The target is the catalytic domain of the beta-type subunit of a bacterial tartrate dehydratase, an iron-sulfur enzyme of the hydro-lyase family, which removes water from its substrate. The sequence used here may be one domain of a longer protein.

Target sequence: MAKIVKIITPLTDEVVSNLKAGDMVSITGYIYTGRDAAHKRLFSLLQKGEKLPIEIRNQIIYYVGPAPAKPGYACGAAGPTTSYRMDPYAPALLDKGLKGMIGKGLRSKEVIESMKKNNAVYFHPLYIFSISLA

The binder is a nanobody, a single antibody domain that meets its target mostly through three loops, CDR1, CDR2 and CDR3. Its residues are numbered sequentially along the chain.

Starting nanobody: EVQLVESGGGQVETGGSLRLSCQASGSTSSILQWAWFRQRPGKEREFVATIHTKGDITTYGSSVKGRFTISRDNAKSTVYLQMNSLKPEDTAVYYCYANLLGDDSWGQGTQVTVSS

This is the structural model for those sequences.
Amino acid sequence: MAKIVKIITPLTDEVVSNLKAGDMVSITGYIYTGRDAAHKRLFSLLQKGEKLPIEIRNQIIYYVGPAPAKPGYACGAAGPTTSYRMDPYAPALLDKGLKGMIGKGLRSKEVIESMKKNNAVYFHPLYIFSISLA
Amino acid sequence: EVQLVESGGGQVETGGSLRLSCQASGSTSSILQWAWFRQRPGKEREFVATIHTKGDITTYGSSVKGRFTISRDNAKSTVYLQMNSLKPEDTAVYYCYANLLGDDSWGQGTQVTVSS
Repeated sequence: MAKIVKIITPLTDEVVSNLKAGDMVSITGYIYTGRDAAHKRLFSLLQKGEKLPIEIRNQIIYYVGPAPAKPGYACGAAGPTTSYRMDPYAPALLDKGLKGMIGKGLRSKEVIESMKKNNAVYFHPLYIFSISLA
Repeated sequence: EVQLVESGGGQVETGGSLRLSCQASGSTSSILQWAWFRQRPGKEREFVATIHTKGDITTYGSSVKGRFTISRDNAKSTVYLQMNSLKPEDTAVYYCYANLLGDDSWGQGTQVTVSS
């Protein structure tokens, strides 16, 4: 039987270590949003050694936002696995202290290894009962 | 398993200050995170501030940031909310919350009233 646990951002190692598979979560606090274009920009700043425009340490990024449309397409919804598009960038953000990600689809082996190293969590939207933004 | 008792509520004029306290008893070593929530008249309960029991990791709701300060004393199993520059819109019942990830505990609430 799944239970609903409250998560209040920012997260910590102690909180993440105590989350269990199958738990539904209710998230309170600040949640950042961004997809592949936003992640690419953050990654570029990190590679240049520059400060990020947002504080991501102990925070959650929800993989939503407008995707650019390709020529001849009505919208940017052509990608089959949304979270996969962020995989090239995610380990660098996790190494800088990002603690959570929300998205659909599988993560690469490299992202999974980075999550274990950094004690971070990945939520599928189906396991999120509610989000209450501060 | 954890019981919370709030104190420090009351009535104060606009611009004034109040300090809320909340003391836990029971299995207090299991508390991972403290928070304050409030329920303004006619509104749903909303997040005010949080502090973790390890480190000085805090976050504030946007309407109180810069005016309220959350702090804790682990030895006393107590969390505090210092409320400065109070406004009438801060009038609410304030609830202490202890996060144990599943056996969470809420206080009974303490009324704060800010007069014009």

Every structure and every outcome below is computed; nothing was measured in a laboratory, so whether any of these designs really binds is unknown.

The site on the target combines a strand, Val5 to Ile8, with the loop after it, Thr9 to Thr12, and one face of a helix bearing Glu14, Val15 and Asn18. Thr28, Tyr30 and Ala134 lie at its edge. It is a mixed surface: greasy side chains, a few charges, and stretches of backbone open to hydrogen bonds. In the starting model, CDR1 reaches Ile8 and Asn18, CDR2 covers Pro10, Thr12 and Glu14, and CDR3 lies along Lys6, Ile8 and the helix. Framework residues Phe37 and Phe47 rest on Ile8. Each step below tries substitutions on the best design so far, the template.

With glutamine in place of Tyr97 and methionine in place of Asn99 introduced, the predicted affinity of the binder for the target falls sharply, and the template is kept. Both residues are in CDR3. In the template, the ring of Tyr97 lies against Lys6 and Ile8, while the side chain of Asn99 hydrogen-bonds to the backbone of Lys6. The variant has no reliable predicted pose, so its new contacts can't be read. A likely reason is that glutamine lacks the aromatic ring and methionine can't replace the amide's hydrogen bond.

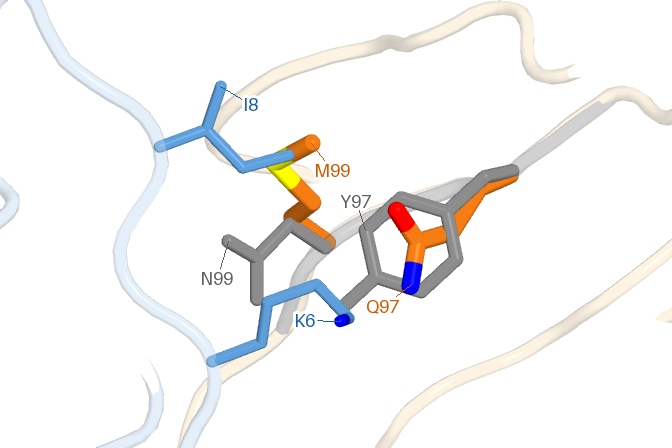
Glutamine at 97 and methionine at 99, modelled in the earlier design's pose, with Lys6 and Ile8 of the target. The close-ups each come from a single predicted structure, whose polar contacts are dashed; some don't hold up in repeat predictions, and the text doesn't count them.

Putting alanine in place of Ile57 and asparagine in place of Asp104 severely compromises predicted affinity for the target, so neither is carried forward. Ile57, in CDR2, packs against the target's Pro10; Asp104, in CDR3, only grazes Lys6. The model no longer places the binder with confidence. Alanine is much smaller than isoleucine and probably leaves Pro10 less well covered, though the pair can't be separated.

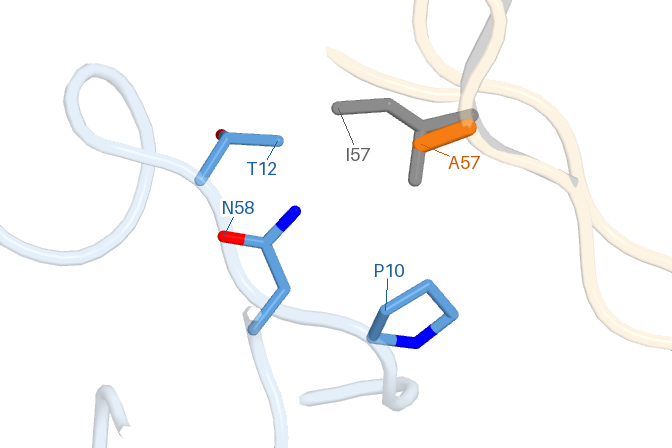
Alanine at 57, modelled in the earlier design's pose, with Pro10, Thr12 and Asn58 of the target.

If alanine in place of Leu32 is introduced into the binder, again with asparagine in place of Asp104, binding to the target is predicted to weaken greatly. The template stands. Leu32 is a CDR1 residue that packs on the target's Asn18, beside the helix. Once more the prediction settles on no dependable pose. Alanine's short side chain probably gives up much of that packing, but Asp104 changes too, so the blame is shared.

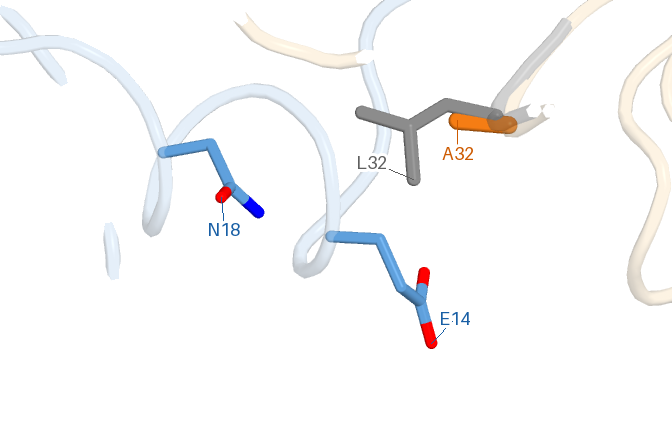
Alanine at 32, modelled in the earlier design's pose, with Glu14 and Asn18 of the target.

If valine in place of Gln33, phenylalanine in place of His52 and methionine in place of Thr58 go ahead together, the template is predicted to remain by far the better binder of the target. Gln33, in CDR1, uses its side chain to hydrogen-bond to the backbone of Ile8. His52, in CDR2, does the same with the backbone of Pro10 and also packs on Thr12. Thr58 makes only slight contact with Pro10. No trustworthy pose emerges for the variant. Valine and phenylalanine can't form side-chain hydrogen bonds, which probably accounts for part of the loss.

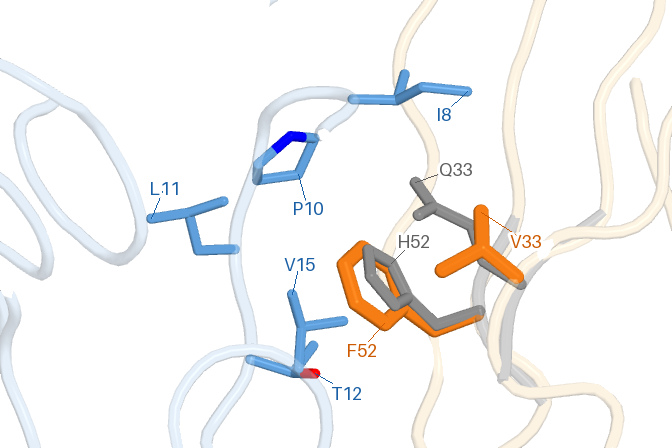
Valine at 33 and phenylalanine at 52, modelled in the earlier design's pose, with Ile8, Pro10, Leu11, Thr12 and Val15 of the target.

With tryptophan in place of Thr58 and tyrosine in place of Gly102 introduced, the predicted affinity of the binder for the target rises, and this design becomes the template. Trp58 still only grazes Pro10. In CDR3, Gly102 had touched Lys3 and Val5 lightly; Tyr102 packs on Val5, Lys20 and Asp23, and its side chain hydrogen-bonds to Asp23 and to the backbone of Asn18 and Lys20. Its own backbone bonds to Lys3. Ile57 gains Thr12, while Leu101 loses Val15. The large, polar ring at 102 is the likelier source of the gain, though the two substitutions were not tested apart.

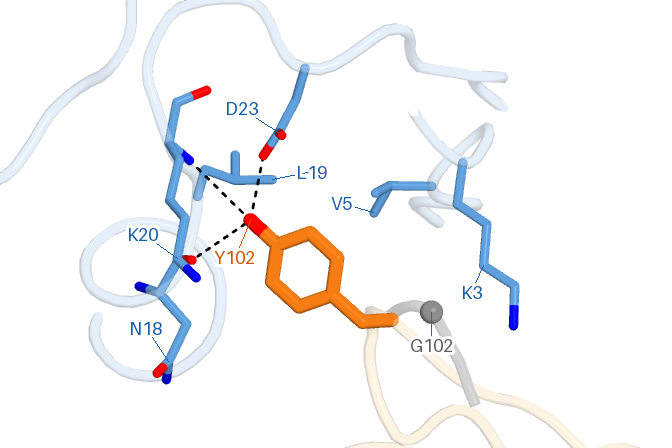
Tyrosine at 102, with Lys3, Val5, Asn18, Leu19, Lys20 and Asp23 of the target.

The pairing of lysine in place of Ala35 with glutamate in place of Asn99 badly compromises predicted affinity for the target, and the template is unchanged. Ala35, at the end of CDR1, sits lightly against Ile8, and Asn99 holds the backbone of Lys6. The variant's pose is too uncertain to interpret. A long, charged lysine probably suits the neighborhood of greasy Ile8 poorly. Glutamate's charge should not by itself be unwelcome near Lys6, so the contacts leave its share open.

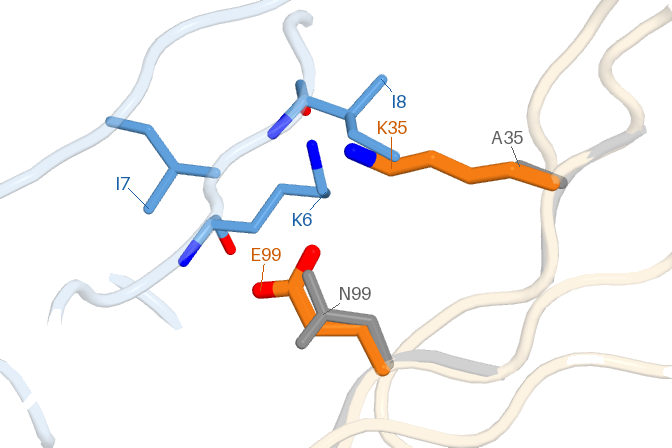
Lysine at 35 and glutamate at 99, modelled in the earlier design's pose, with Lys6, Ile7 and Ile8 of the target.

If glutamine in place of Ala35, leucine in place of Thr50 and tyrosine in place of Lys54 are introduced into the binder, binding to the target is predicted to weaken greatly. None is kept. Ala35 and Thr50 both sit at Ile8, Thr50 packing on it more fully, and Lys54 in CDR2 lies along Glu14 of the helix. The prediction offers no firm placement for the new side chains. One plausible cost is charge: tyrosine can't offer Glu14 the opposite charge that lysine does.

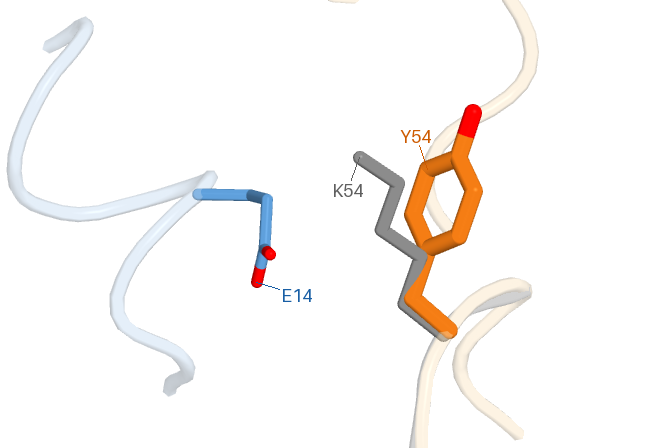
Tyrosine at 54, modelled in the earlier design's pose, with Glu14 of the target.

If methionine in place of Ile57 and threonine in place of Tyr102 go ahead, the template is predicted to remain much the better binder of the target. This time the pose can be read. Met57 keeps Pro10 and Thr12 and adds Asn58, so it loses no contact of its own. Thr102 merely brushes Lys3, and all the tyrosine's other contacts vanish. Elsewhere, Lys54 loses Glu14, Thr59 loses Pro10 and Ser62 loses a backbone bond to Tyr30, while Leu101 regains Val15. Threonine is probably too small to reach what tyrosine reached.

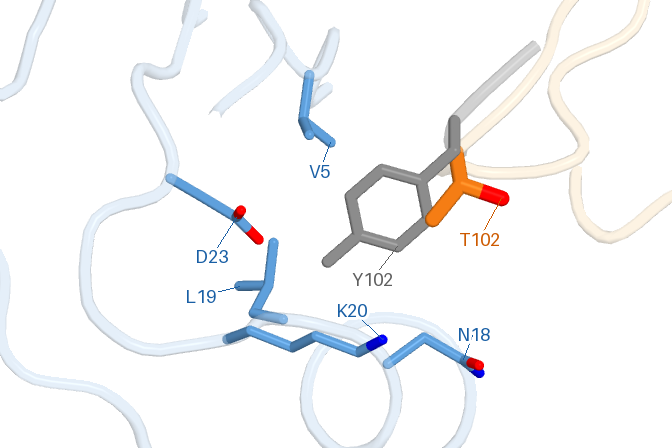
Threonine at 102, with Val5, Asn18, Leu19, Lys20 and Asp23 of the target.

With arginine in place of Gln33 and glycine in place of Asp103 introduced, the predicted affinity of the binder for the target falls steeply, and the template stays. Gln33 hydrogen-bonds to the backbone of Ile8; Asp103, in CDR3, forms a salt bridge with Lys3. The model can't place this variant convincingly. Glycine has no side chain, so the charge pair with Lys3 must go, which probably contributes alongside the bulkier, charged arginine.

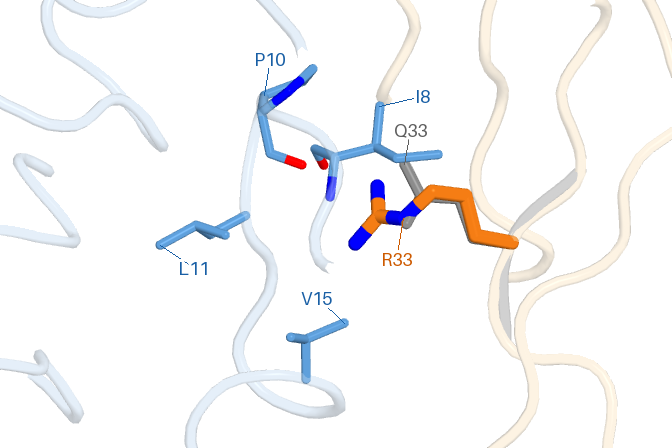
Arginine at 33, modelled in the earlier design's pose, with Ile8, Pro10, Leu11 and Val15 of the target.

The combination of tyrosine in place of Leu32, serine in place of His52 and arginine in place of Tyr102 strongly compromises predicted affinity for the target, and is dropped. Tyr32 packs on Glu14, where Leu32 had only touched Val15. Ser52 loses the hydrogen bond to Pro10 and nearly all contact with Thr12. Arg102 pairs with Asp23 and bonds to the backbone of Asn18, but sits near the like charge of Lys20 and no longer bonds to Lys3. Lys54, Ser62 and Leu101 also lose contacts. Serine's shorter side chain probably explains the gap at Pro10; the rest can't be apportioned.

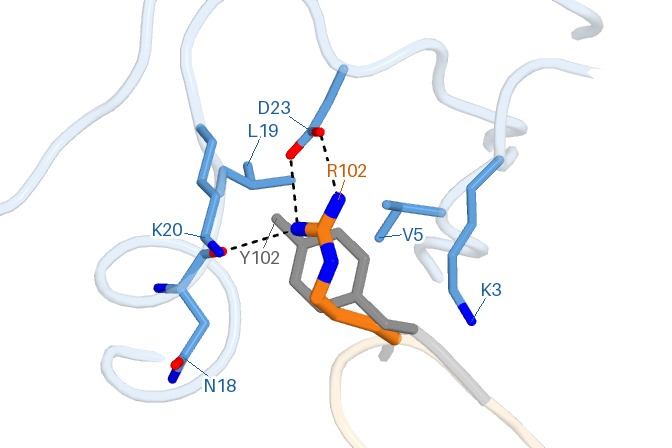
Arginine at 102, with Lys3, Val5, Asn18, Leu19, Lys20 and Asp23 of the target.

If valine in place of Ala35, valine in place of Thr50 and isoleucine in place of Tyr102 are introduced into the binder, binding to the target is predicted to weaken markedly. The template holds. Val35 and Val50 both pack on Ile8, but Phe37 loses its own contact there. Ile102 keeps only Lys3, and Thr59 lets go of Tyr30. Leu101 swaps Leu19 for Val15. Isoleucine can't make the side-chain hydrogen bonds that tyrosine made at 102, a probable part of the cost.

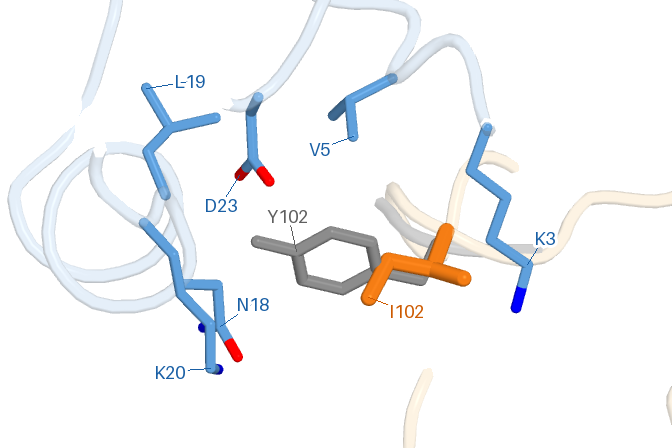
Isoleucine at 102, with Lys3, Val5, Asn18, Leu19, Lys20 and Asp23 of the target.

If serine in place of Asn99 and arginine in place of Tyr102 go ahead, the template is predicted to be outperformed as a binder of the target, and the new design replaces it. Ser99 gives up the hydrogen bond to Lys6 and barely meets it. Arg102 keeps the backbone bond to Lys3, bonds to the backbone of Asn18 and forms a salt bridge with Asp23, despite lying close to Lys20. Ser62 gains a hydrogen bond to the backbone of Ala134, and Leu101 regains Val15. The charge pair with Asp23 may help, but arginine made it in the earlier, weaker combination too, so it can't be the whole story.

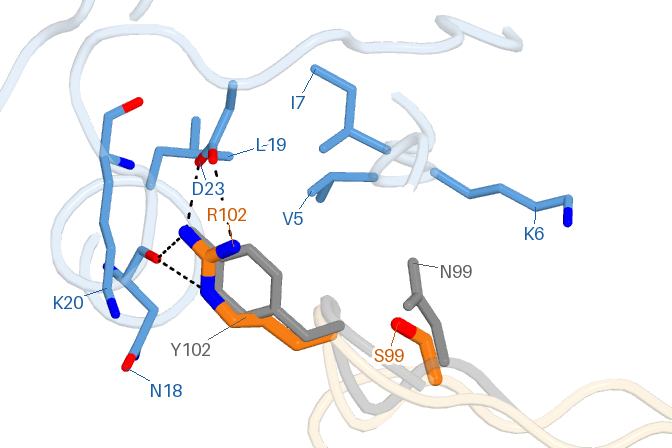
Serine at 99 and arginine at 102, with Val5, Lys6, Ile7, Asn18, Leu19, Lys20 and Asp23 of the target.

With tryptophan in place of Thr50 and lysine in place of Ile57 introduced, the predicted affinity of the binder for the target drops heavily, and the template remains. Thr50 packs on Ile8, and Ile57 on Pro10 and Thr12, both from CDR2. The resulting pose is too doubtful to give contacts. Tryptophan is far larger than threonine and probably crowds the space over Ile8, while lysine brings a charge to a greasy contact.

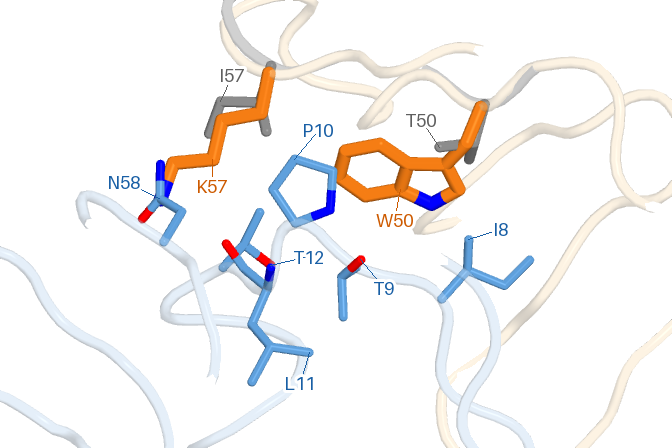
Tryptophan at 50 and lysine at 57, modelled in the earlier design's pose, with Ile8, Thr9, Pro10, Leu11, Thr12 and Asn58 of the target.

Serine in place of His52, joined by aspartate in place of Arg102, greatly compromises predicted affinity for the target, so the template is retained. His52 holds Pro10 and Thr12; Arg102 holds Lys3, Asn18 and Asp23. The variant gets no well-defined pose. Aspartate reverses the charge at 102 and would probably repel Asp23, while serine is again a short substitute for histidine.

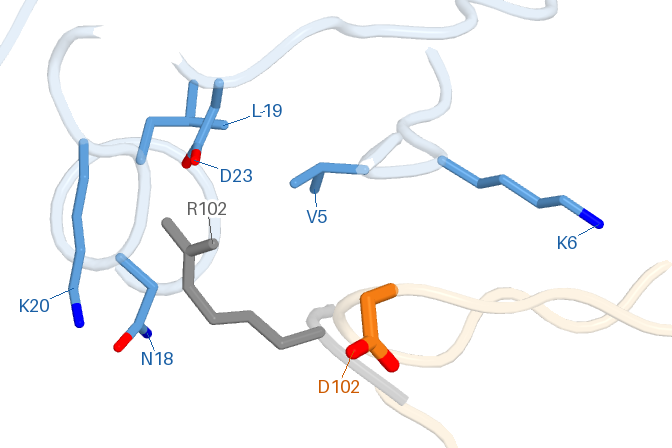
Aspartate at 102, with Val5, Lys6, Asn18, Leu19, Lys20 and Asp23 of the target.

If alanine in place of Thr50, arginine in place of Tyr97 and arginine in place of Leu101 are introduced into the binder, binding to the target is predicted to weaken greatly. The template is kept. Ala50 still packs on Ile8. Arg97 bonds to the backbone of Lys6 but loses the packing on Lys6 and Ile8. Leu101 had nestled among Val5, Val15, Asn18 and Leu19; Arg101 keeps only Asn18. Gln33 and Arg102 gain a little packing, while Ile57 and Thr59 each lose a contact. Charged arginine is probably a poor match for the greasy surroundings of Leu101.

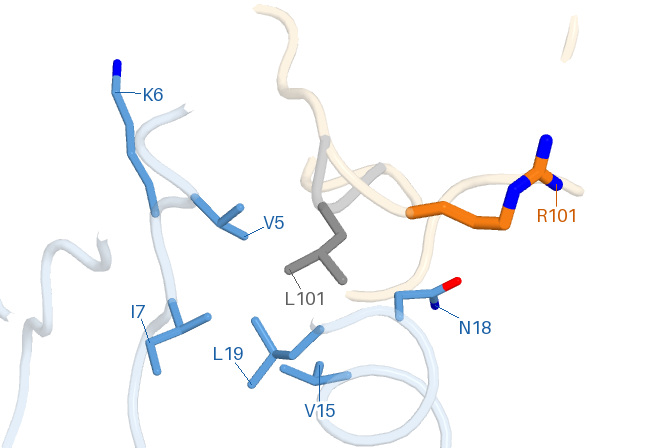
Arginine at 101, with Val5, Lys6, Ile7, Val15, Asn18 and Leu19 of the target.

If serine in place of Thr59, isoleucine in place of Leu101 and proline in place of Arg102 go ahead, the template is predicted to be outperformed as a binder of the target, and the new design takes over. Ser59 only skims Thr9, Pro10 and Tyr30, where threonine had packed on the last two. Ile101 keeps Val5, Val15 and Asn18 but loses Leu19. Pro102 gives up every firm contact the arginine had, and Asp103 gains a salt bridge with Lys3. That charge pair may help, but the contacts as a whole shrink and don't really explain the gain.

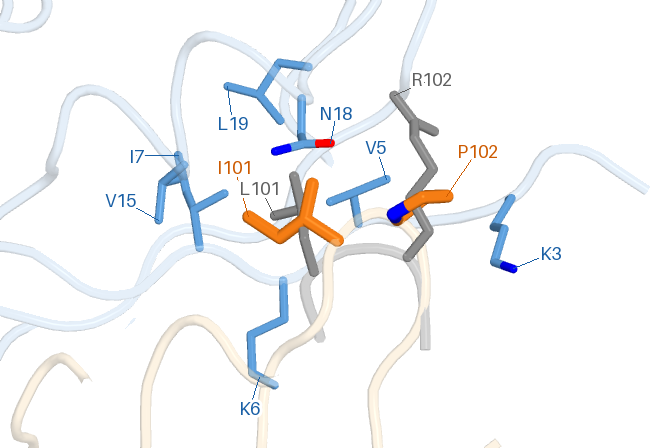
Isoleucine at 101 and proline at 102, with Lys3, Val5, Lys6, Ile7, Val15, Asn18 and Leu19 of the target.

This last design is the overall best, predicted to bind far better than the starting nanobody, with a confident modelled pose. It differs from the start at five positions: Trp58, Ser59, Ser99, Ile101 and Pro102.

Final nanobody: EVQLVESGGGQVETGGSLRLSCQASGSTSSILQWAWFRQRPGKEREFVATIHTKGDIWSYGSSVKGRFTISRDNAKSTVYLQMNSLKPEDTAVYYCYASLIPDDSWGQGTQVTVSS

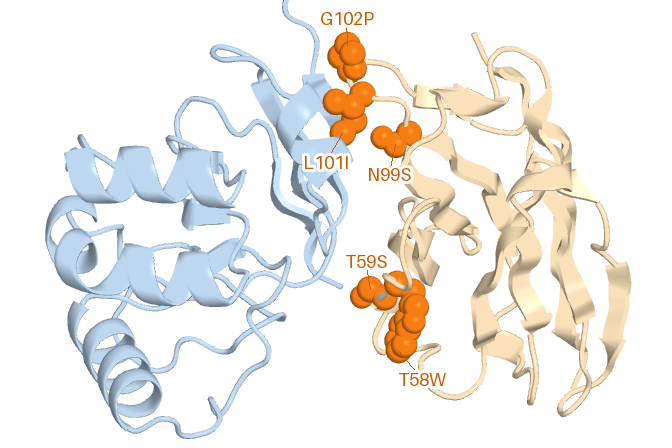
The whole final complex, with the target in pale blue, the binder in pale orange and the side chains that differ from the start as orange spheres.

What does this target want from a binder? The predictions favor a greasy center with polar anchors around it. At the center is Ile8, met by Phe37, Phe47, Thr50 and Tyr97. They favor an aromatic ring at 97 and the modest threonine at 50, where leucine, valine, tryptophan and alanine all appeared in weaker combinations. Small Ala35 is also best left alone on this evidence. At 101, a branched, greasy side chain suits Val5 and Val15, and arginine is a poor bet. Leucine at 32 and isoleucine at 57 are worth keeping too.

Around that center, the predictions favor Gln33 for the backbone of Ile8, His52 for the backbone of Pro10, Lys54 facing Glu14, and Asp103 facing Lys3. Every combination that altered one of these four fared much worse, though always alongside other changes. Asn99 is less strict: its hydrogen bond looks useful, yet serine without it sits in the best design.

Position 102 is the most forgiving. Tyrosine, arginine and proline each appear in an improved design, so no single contact there seems essential, while aspartate beside Asp23 looks risky. The things to avoid are charge in the greasy center, oversized side chains over Ile8, and the loss of the polar anchors. Since no substitution was tested alone, all of this is guidance for the next design, not a set of proven rules.